# A Nanobody at the Helix and Strand of an Orchid B3 Protein

A methionine projects from a helix of the target, a TF-B3 domain-containing protein from Orchidaceae, offering a flexible, nonpolar side chain near a β-strand. The binder is a nanobody, numbered sequentially along its chain. All structures and binding outcomes here are computed predictions, and none comes from an assay.

Target: MAKASTKRRNRVSTFFKVMLPGFFNELALPPKFTRNLKGKAYTMATIRDPLGRIWNVEMGGRGETLYFGGEGWMNFVKSLDIGLGFFLLFIHKGKRNFHVKVFDLTACEKEYADEECNVSKCSSQASELTLALYKPTETEAASNLEKMVKQFCKSLGPHFIRTMKFCNLRSEPYLNVPMEFLASYRLYSKCNVTLIDPNGGYWLVRLQIRKRRPVVQCCFHSGWHEFCLQSHLSVGDICVFELKSEEVDSYKIQVHIFRE

Starting nanobody: EVQLVESGGGLVQPGGSLRLSCAASGSIFSIYAMWWYRQAPGKGRELVAGLTSGGIIFYADSVKGRFTISRDNAKNTLYLQMNSLRPEDTAVYYCAFLIRARGSLVARLYWGQGTLVTVSS

Computed backbone of the complex, before any changes:
Amino acid sequence: MAKASTKRRNRVSTFFKVMLPGFFNELALPPKFTRNLKGKAYTMATIRDPLGRIWNVEMGGRGETLYFGGEGWMNFVKSLDIGLGFFLLFIHKGKRNFHVKVFDLTACEKEYADEECNVSKCSSQASELTLALYKPTETEAASNLEKMVKQFCKSLGPHFIRTMKFCNLRSEPYLNVPMEFLASYRLYSKCNVTLIDPNGGYWLVRLQIRKRRPVVQCCFHSGWHEFCLQSHLSVGDICVFELKSEEVDSYKIQVHIFRE
Amino acid sequence: EVQLVESGGGLVQPGGSLRLSCAASGSIFSIYAMWWYRQAPGKGRELVAGLTSGGIIFYADSVKGRFTISRDNAKNTLYLQMNSLRPEDTAVYYCAFLIRARGSLVARLYWGQGTLVTVSS
């Protein structure tokens, strides 16, 4: 008999999603996957990230479609720095429990050593309440400065905000530029930008563009290290990058630096 | 050497008014934003009002219509006019400024020492 014993190919336990516009607020689940889930009522689901952290996300339906959403979903997206065009692979582990693998614009699994490797030793709290409350920890002092900087930024023109991490400042330092900022202001059509430090000094910085279909990834690369050294940037500093000029042949970005 | 000093707190009856002041002194290059926060006994510190250098003003819902934030740019002084005071407004009031000092590339968050406002029934 030619009939294979691979009936498992008919079971939908894995699906992928491309992060298309609107992904930050909610993500639709494929109908083929959700056909066999009981109930379309609002509930909570868990997503285990590649570092083993568990995120509690809202799962709710509208019509026949189920969505991931809510504050937990948005926090998951922010924490893993998931951007437009990323590719997420979800592995269903039963009930409302999922594991996720994240593939960036290089089409390779996202690397986490630069952002997440320092937390591997934290104590596990296995209670149901612990799982429901698992989130990145935020201190009151850090929350205050970040909140205040964001309020100041409401009076600025086009900008983006980055909190300095080890990978931005040491070894082979770089700084990712948000995709929506690149697209909105056509920065990916340029090879260089000029950073203006708080004292008015000009720094030529090369944009390194990774041409990954269908998406573009971009970072400050050549010149960024010199800017960091001369500006004495430290891990934890909050930098605001404010677009000052879009004139022909000149993209100038004013940098504001805030430190606790 | 930047310092913030609040003044104007005190005891007032419900329905009364007080005006708080916060003066920034020292070697100041620029002030990015200014806030009033308050902390009632046994509570966390909460935002009352804020003012950015670009002119954006905001208030906590609990004080809208009763409190007015303003500044005097020449004196680097922030004010909070508090009208129609209620017992729940009793707290230590703190100012906070985001300031870049002369000679620094970095702006920092500075807090005042606090001034006590008591609204007794």
């Amino acid at each position: 008999m030619a009939k294979a014993s691979t009936k498992r190919r008919n079971r939908v336990s894995t699906f992928f999603k491309v992060m298309l516009p609107g992904f930050f607020n909610e993500l639709a689940l494929p109908p083929k996957f959700t056909r066999n889930l009981k109930g379309k009522a609002y509930t909570m689901a868990t997503i285990r990230d590649p570092l083993g952290r568990i995120w509690n996300v809202e799962m709710g339906g509208r019509g026949e479609t189920l969505y991931f959403g809510g504050e937990g979903w948005m926090n998951f997206v922010k924490s893993l720095d998931i951007g437009l065009g990323f590719f997420l692979l979800f592995i269903h582990k039963g009930k409302r429990n999922f594991h996720v693998k994240v593939f960036d614009l290089t089409a390779c699994e996202k690397e986490y050593a630069d952002e997440e490797c320092n937390v591997s030793k934290c104590s596990s709290q296995a209670s149901e309440l612990t799982l429901a409350l698992y989130k990145p920890t935020e201190t009151e002092a850090a929350s205050n400065l970040e909140k205040m900087v964001k309020q100041f930024c409401k009076s600025l023109g086009p900008h983006f905000i980055r909190t300095m991490k080890f990978c931005n400042l040491r070894s082979e330092p770089y700084l990712n530029v948000p995709m929506e900022f690149l697209a909105s202001y056509r920065l990916y059509s340029k090879c260089n930008v000029t950073l203006i430090d708080p004292n008015g000094g000009y720094w030529l910085v090369r944009l390194q563009i990774r041409k990954r279909r269908p998406v573009v990834q971009c970072c400050f690369h050549s010149g960024w290290h010199e800017f960091c050294l001369q500006s004495h940037l430290s891990v934890g500093d909050i930098c605001v990058f404010e677009l000052k000029s879009e004139e022909v042949d000149s993209y100038k970005i004013q940098v504001h630096i805030f430190r606790e | 050497e930047v310092q913030l000093v609040e003044s104007g707190g005190g005891l007032v009856q419900p329905g009364g008014s007080l005006r708080l002041s916060c003066a920034a002194s020292g070697s100041i290059f620029s002030i990015y934003a200014m806030w009033w926060y308050r902390q009632a006994p046994g509570k966390g510190r909460e935002l009352v009002a804020g003012l950015t250098s670009g002119g954006i003003i905001f208030y906590a819902d609990s004080v809208k219509g009763r409190f007015t934030i303003s500044r005097d740019n020449a004196k680097n002084t922030l004010y909070l006019q508090m009208n129609s005071l209620r017992p729940e407004d009793t707290a230590v009031y703190y100012c906070a400024f985001l300031i870049r000092a002369r000679g620094s590339l970095v702006a920092r968050l500075y807090w005042g020492q606090g001034t006590l406002v008591t609204v007794s029934s």

Each candidate is built from the current lead, initially this starting design. Swaps are always in the nanobody.

## The loop, strand and helix

The first candidate combines G54P, R100W and R108S. Gly54 grazes target Ser155, Arg100 hydrogen-bonds to target Pro198 and Asn199, and Arg108 to the backbone of target Glu260. The complex is predicted to bind far less tightly than the current lead. No reliable pose emerges, leaving the cause unresolved.

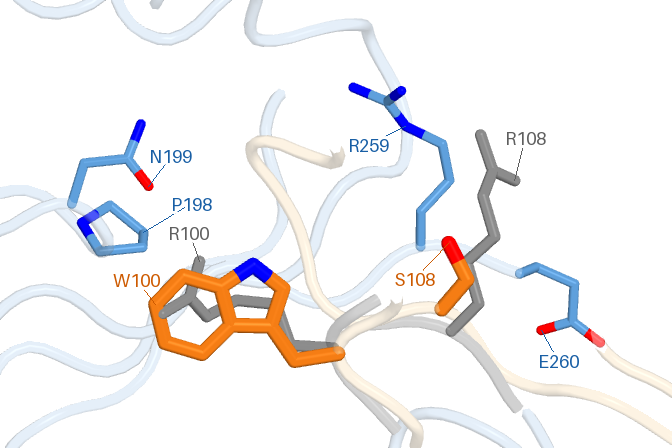
R100W and R108S near Pro198, Asn199, Arg259 and Glu260, with old side chains gray, new ones orange and target residues blue. The close-ups each come from a single predicted structure, whose polar contacts are dashed; the discussion ignores those that don't recur across predictions.

Next come W35N and A107S. Trp35 touches target Met148 and hydrogen-bonds to Gln151, while Ala107 pairs its backbone with target Ile257 and Arg259. The pair is predicted to strengthen binding and becomes the current lead. Both replacements keep those interactions, and binder Thr52 gains a hydrogen bond to target Ser155. Less bulk at 35 may let the helix settle differently, though neither swap is isolated.

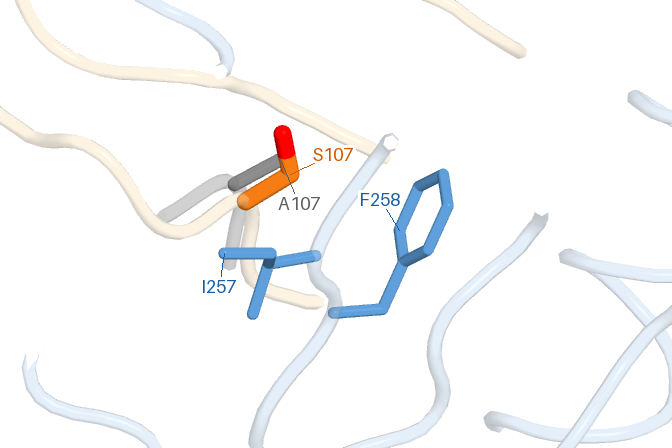
A107S beside target Ile257 and Phe258.

N35L, I56Q and L98R replace the partners of target Gln151, of Lys154 and Ser155, and of Met148, Val149 and Phe258, respectively. This form is predicted to perform far worse than the current lead. Its placement is uncertain, but burying arginine among nonpolar residues is a plausible cost.

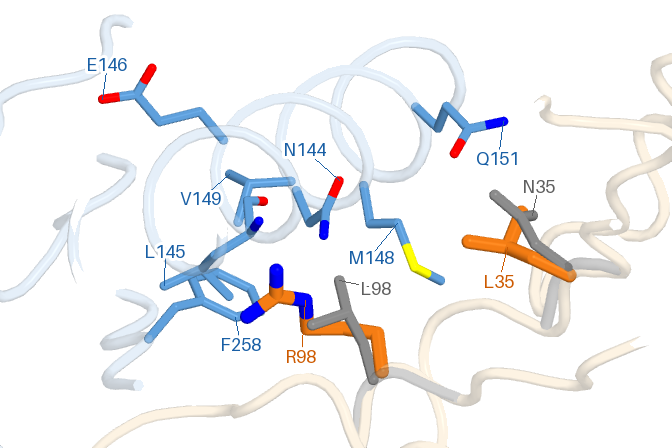
L98R and N35L overlaid on the lead's pose near target Met148, Val149, Gln151 and Phe258.

A33L and S107L enlarge a residue skimming target Met148 and another lying against Phe258. The prediction is a large loss of binding. Leu107 keeps the backbone pairing and Leu33 reaches target Met148 and Gln151, but binder Asn35, Thr52 and Ile56 lose helix contacts, suggesting crowding.

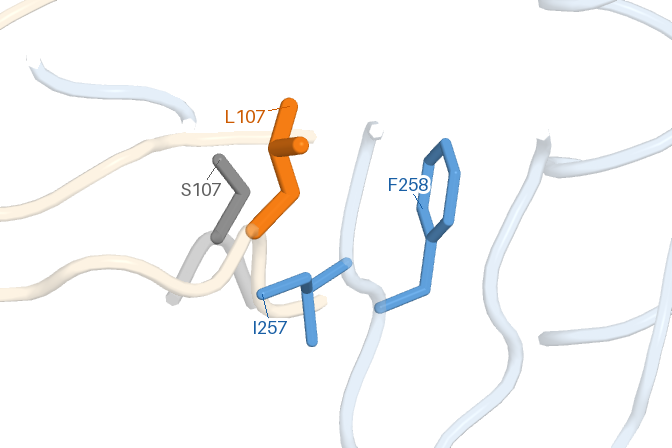
S107L beside target Ile257 and Phe258, with the old binder overlaid on the new pose.

N35S shortens the hydrogen-bond partner of target Gln151, and S53A alters a residue brushing Phe152. With both applied, predicted binding stays about the same, and the lead is retained. Both of those contacts disappear, perhaps offset by binder Tyr37 meeting target Asn144 and Met148.

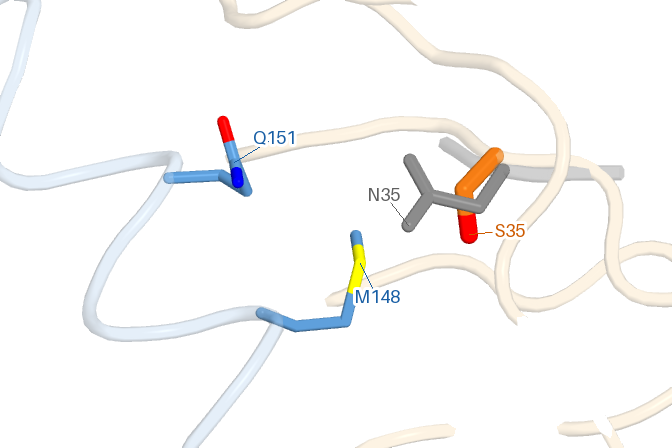
N35S near target Met148 and Gln151.

## Around the methionine and along CDR3

Y32A, F58W and L109Y change residues resting on target Phe152, on Gln151 and Lys154, and on Asn144, Leu145 and Met148, respectively. The modelled complex binds far less tightly than the current lead. Without a dependable pose, lost aromatic surface at 32 and added bulk elsewhere are both possible causes.

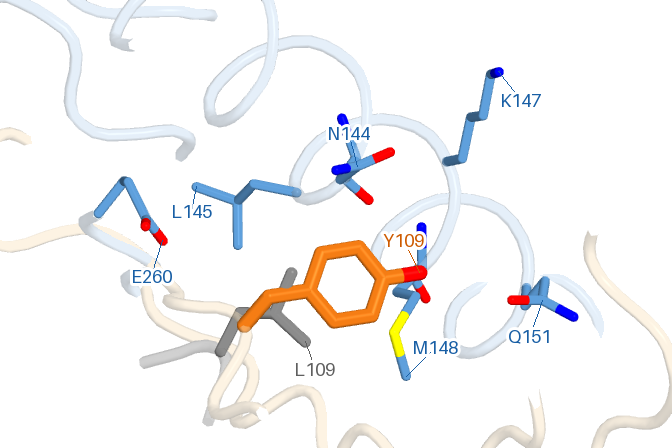
L109Y overlaid on the lead's pose near target Asn144, Leu145 and Met148.

In L98F, R100D and R108D, the original residues contact target Met148, Val149 and Phe258; Pro198 and Asn199; and Arg259. The trio is predicted to weaken binding greatly, and no convincing arrangement forms. Asp108 could in principle complement Arg259, but any such benefit fails to rescue the combination.

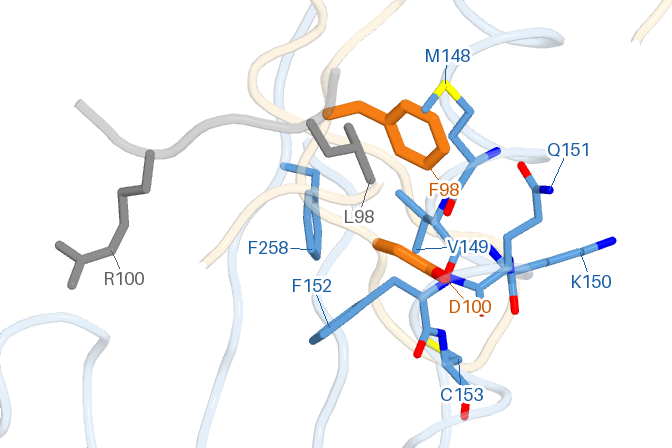
L98F and R100D overlaid on the lead's pose, with target Met148, Val149, Phe152 and Phe258.

The next candidate carries A96L, R100L and S107A. Ala96 touches target Met148, Arg100 bonds to Pro198 and Asn199, and Ser107 pairs with the strand. It is predicted to perform better and becomes the current lead. Leu96 spans target Asn144 and Met148, the restored Ala107 keeps the pairing, and binder Tyr32 regains a contact with target His256. Leu100 merely brushes Pro198, so improved packing elsewhere may outweigh the lost hydrogen bonds.

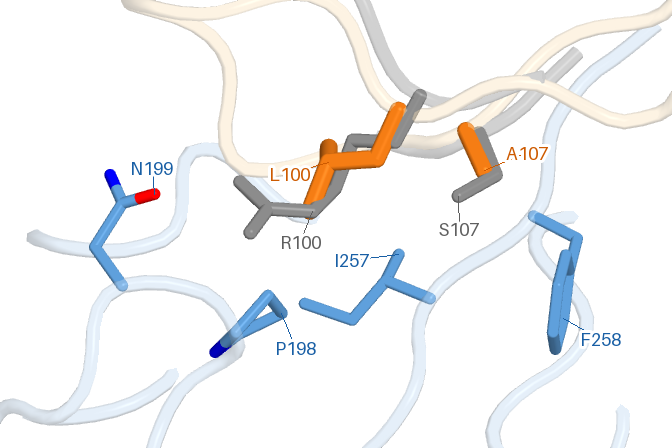
S107A and R100L near target Pro198, Asn199, Ile257 and Phe258.

S104E, V106G and L109V alter a residue grazing target Asn199, one covering Ile257 through Arg259, and one spanning Asn144, Leu145 and Met148. The predicted result is sharply reduced binding. Glu104 stays peripheral, Gly106 scarcely meets the strand, and Val109 loses Asn144. Thinner packing and a more flexible loop probably contribute.

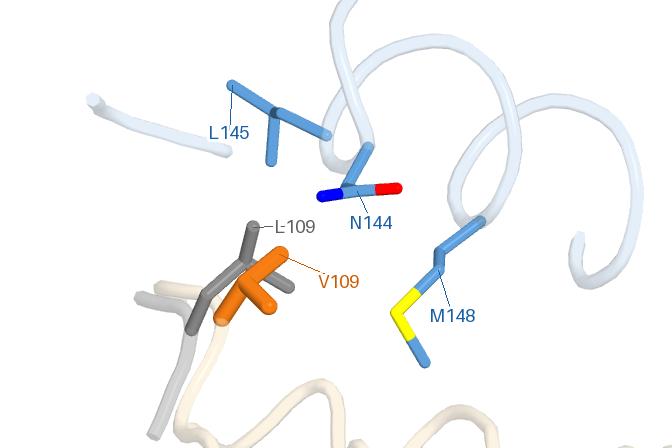
L109V beside target Asn144, Leu145 and Met148.

## The aromatic patch and its neighbors

Y32I comes with F58K and L96Y. Tyr32 lies against target Phe152, His256 and Phe258, hydrogen-bonding to the histidine; Phe58 meets Gln151, and Leu96 meets Asn144 and Met148. With these swaps, modelled binding weakens greatly. Ile32 loses His256, while Lys58 and Tyr96 only skim their partners, suggesting poorer fit in several places.

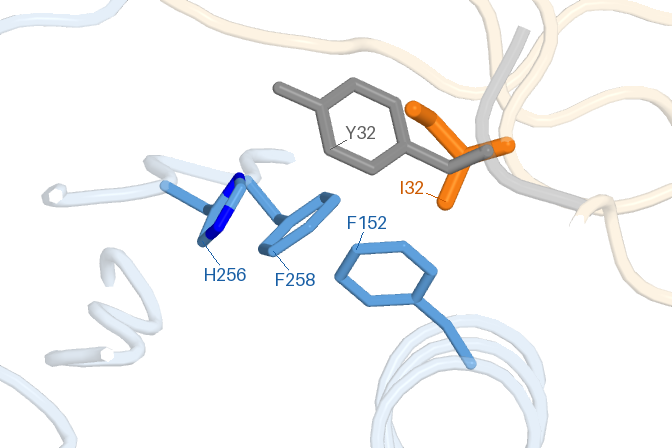
Y32I beside target Phe152, His256 and Phe258.

Y32V and L100W replace that same tyrosine and the leucine brushing target Pro198. The complex is predicted to bind far less tightly than the current lead. Trp100 settles against Pro198, but Val32 loses His256. The recurring loss suggests that tyrosine's reach and hydroxyl matter, although other swaps accompany it each time.

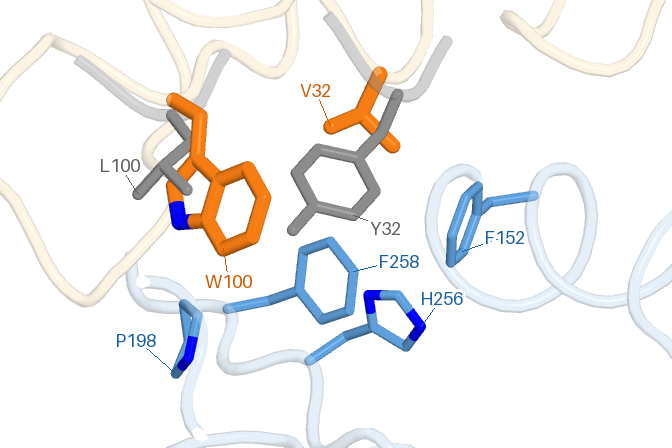
Y32V and L100W with target Phe152, Pro198, His256 and Phe258.

F58W, F97V and L109I change residues that contact target Gln151, graze Met148, and span Asn144, Leu145 and Met148, respectively. Together they are predicted to weaken binding. Each keeps its partners, and although binder Thr52 loses target Phe152, the contacts offer no clear explanation.

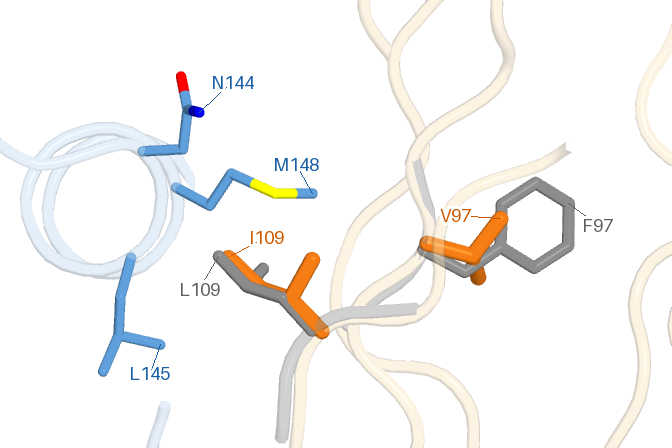
L109I and F97V near target Asn144, Leu145 and Met148, with the old binder overlaid on the new pose.

Y32F and A107P alter the hydrogen-bond partners of target His256 and of the Ile257 and Arg259 backbone. This form is predicted to perform far worse than the current lead, with no trustworthy pose. Phenylalanine lacks the hydroxyl and proline lacks a backbone NH, so either could break an anchoring bond.

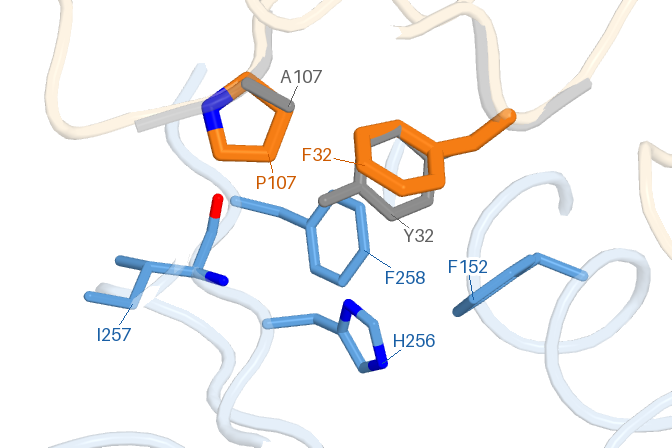
Y32F and A107P overlaid on the lead's pose near target Phe152, His256, Ile257 and Phe258.

## The ends of the helix and strand

G54S and R108Y replace the glycine near target Ser155 and the arginine that bonds to Glu260 beside the like-charged Arg259. The prediction is essentially unchanged binding, so the lead stays. Ser54 hydrogen-bonds to Ser155 and Tyr108 to Arg259, while binder Thr52 loses target Phe152. The new bonds may simply replace bonds to water.

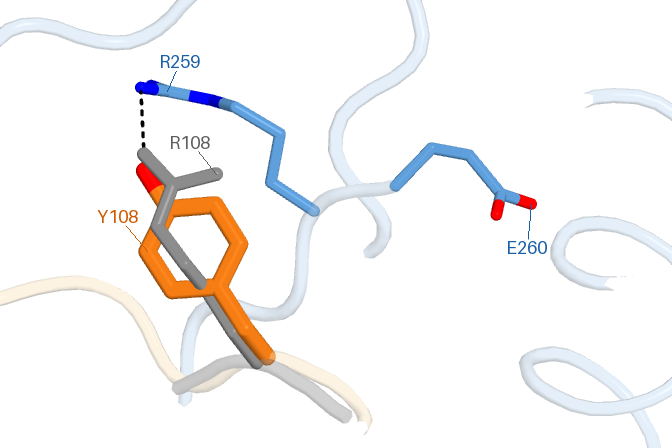
R108Y beside target Arg259 and Glu260.

G54N changes the same glycine, and L96R the leucine against target Asn144 and Met148. With both applied, predicted binding weakens. Asn54 hydrogen-bonds to target Ser155 and Arg96 keeps both partners, but a charge beside methionine may be costly to shield from water.

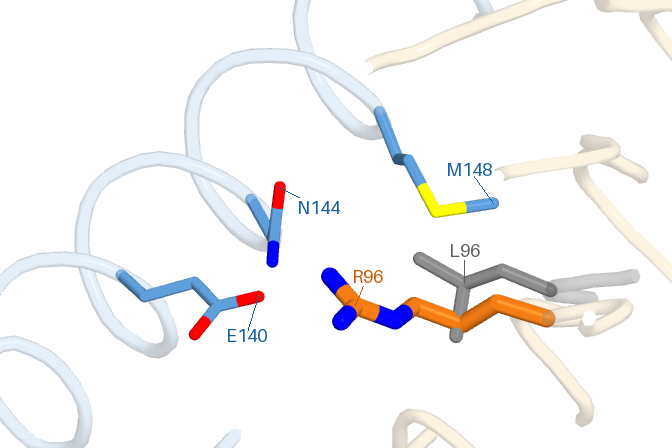
L96R near target Glu140, Asn144 and Met148.

I56V trims the residue against target Lys154 and Ser155, while L96F enlarges the one against Asn144 and Met148. The modelled complex binds less tightly than the current lead. Val56 loses Lys154 and Phe96 loses Asn144, suggesting that shape matters as well as nonpolar character.

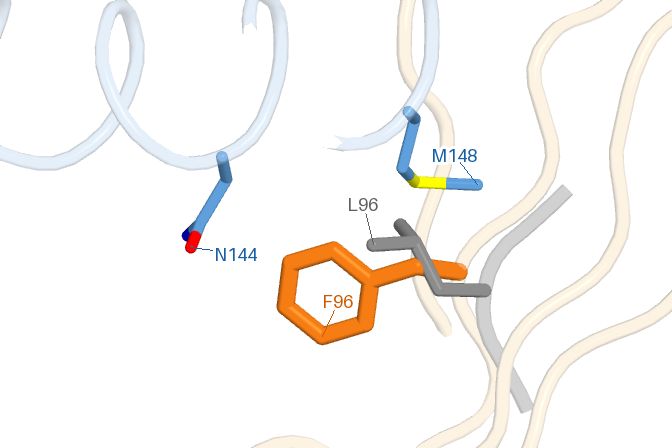
L96F beside target Asn144 and Met148.

## What the target wants

The best design carries W35N, A96L and R100L, and is predicted to bind far better than the start.

Final nanobody: EVQLVESGGGLVQPGGSLRLSCAASGSIFSIYAMNWYRQAPGKGRELVAGLTSGGIIFYADSVKGRFTISRDNAKNTLYLQMNSLRPEDTAVYYCLFLILARGSLVARLYWGQGTLVTVSS

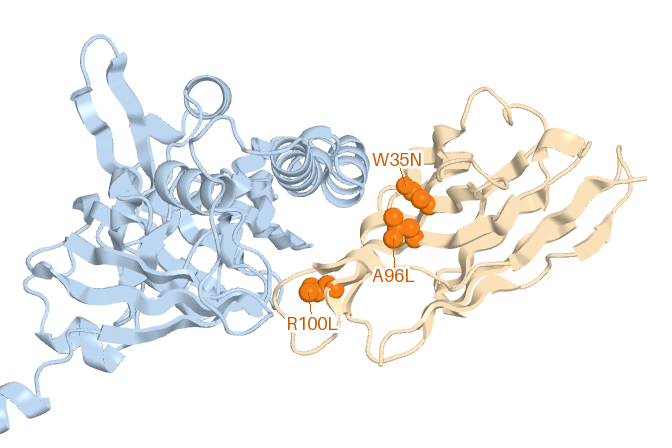
The final complex, target pale blue and binder pale orange, with side chains that differ from the start as orange spheres.

Because swaps came in groups, individual preferences remain inferences. The predictions favor leucines at binder positions 96, 98 and 109 around target Met148, with a small polar residue at 35. Along the helix they favor retaining Ile56 and Phe58, and at the aromatic patch Tyr32, which reaches target His256.

At the target strand, they favor Val106 for packing and alanine or serine at 107, its backbone free to pair with Ile257 and Arg259, while Leu105 covers the neighboring loop. Positions 54 and 108 tolerate some change without predicted gain. The predictions argue against charges or larger rings beside Met148, extra bulk at 33 and 107, proline in the backbone pairing, and trimming residues 32 or 106.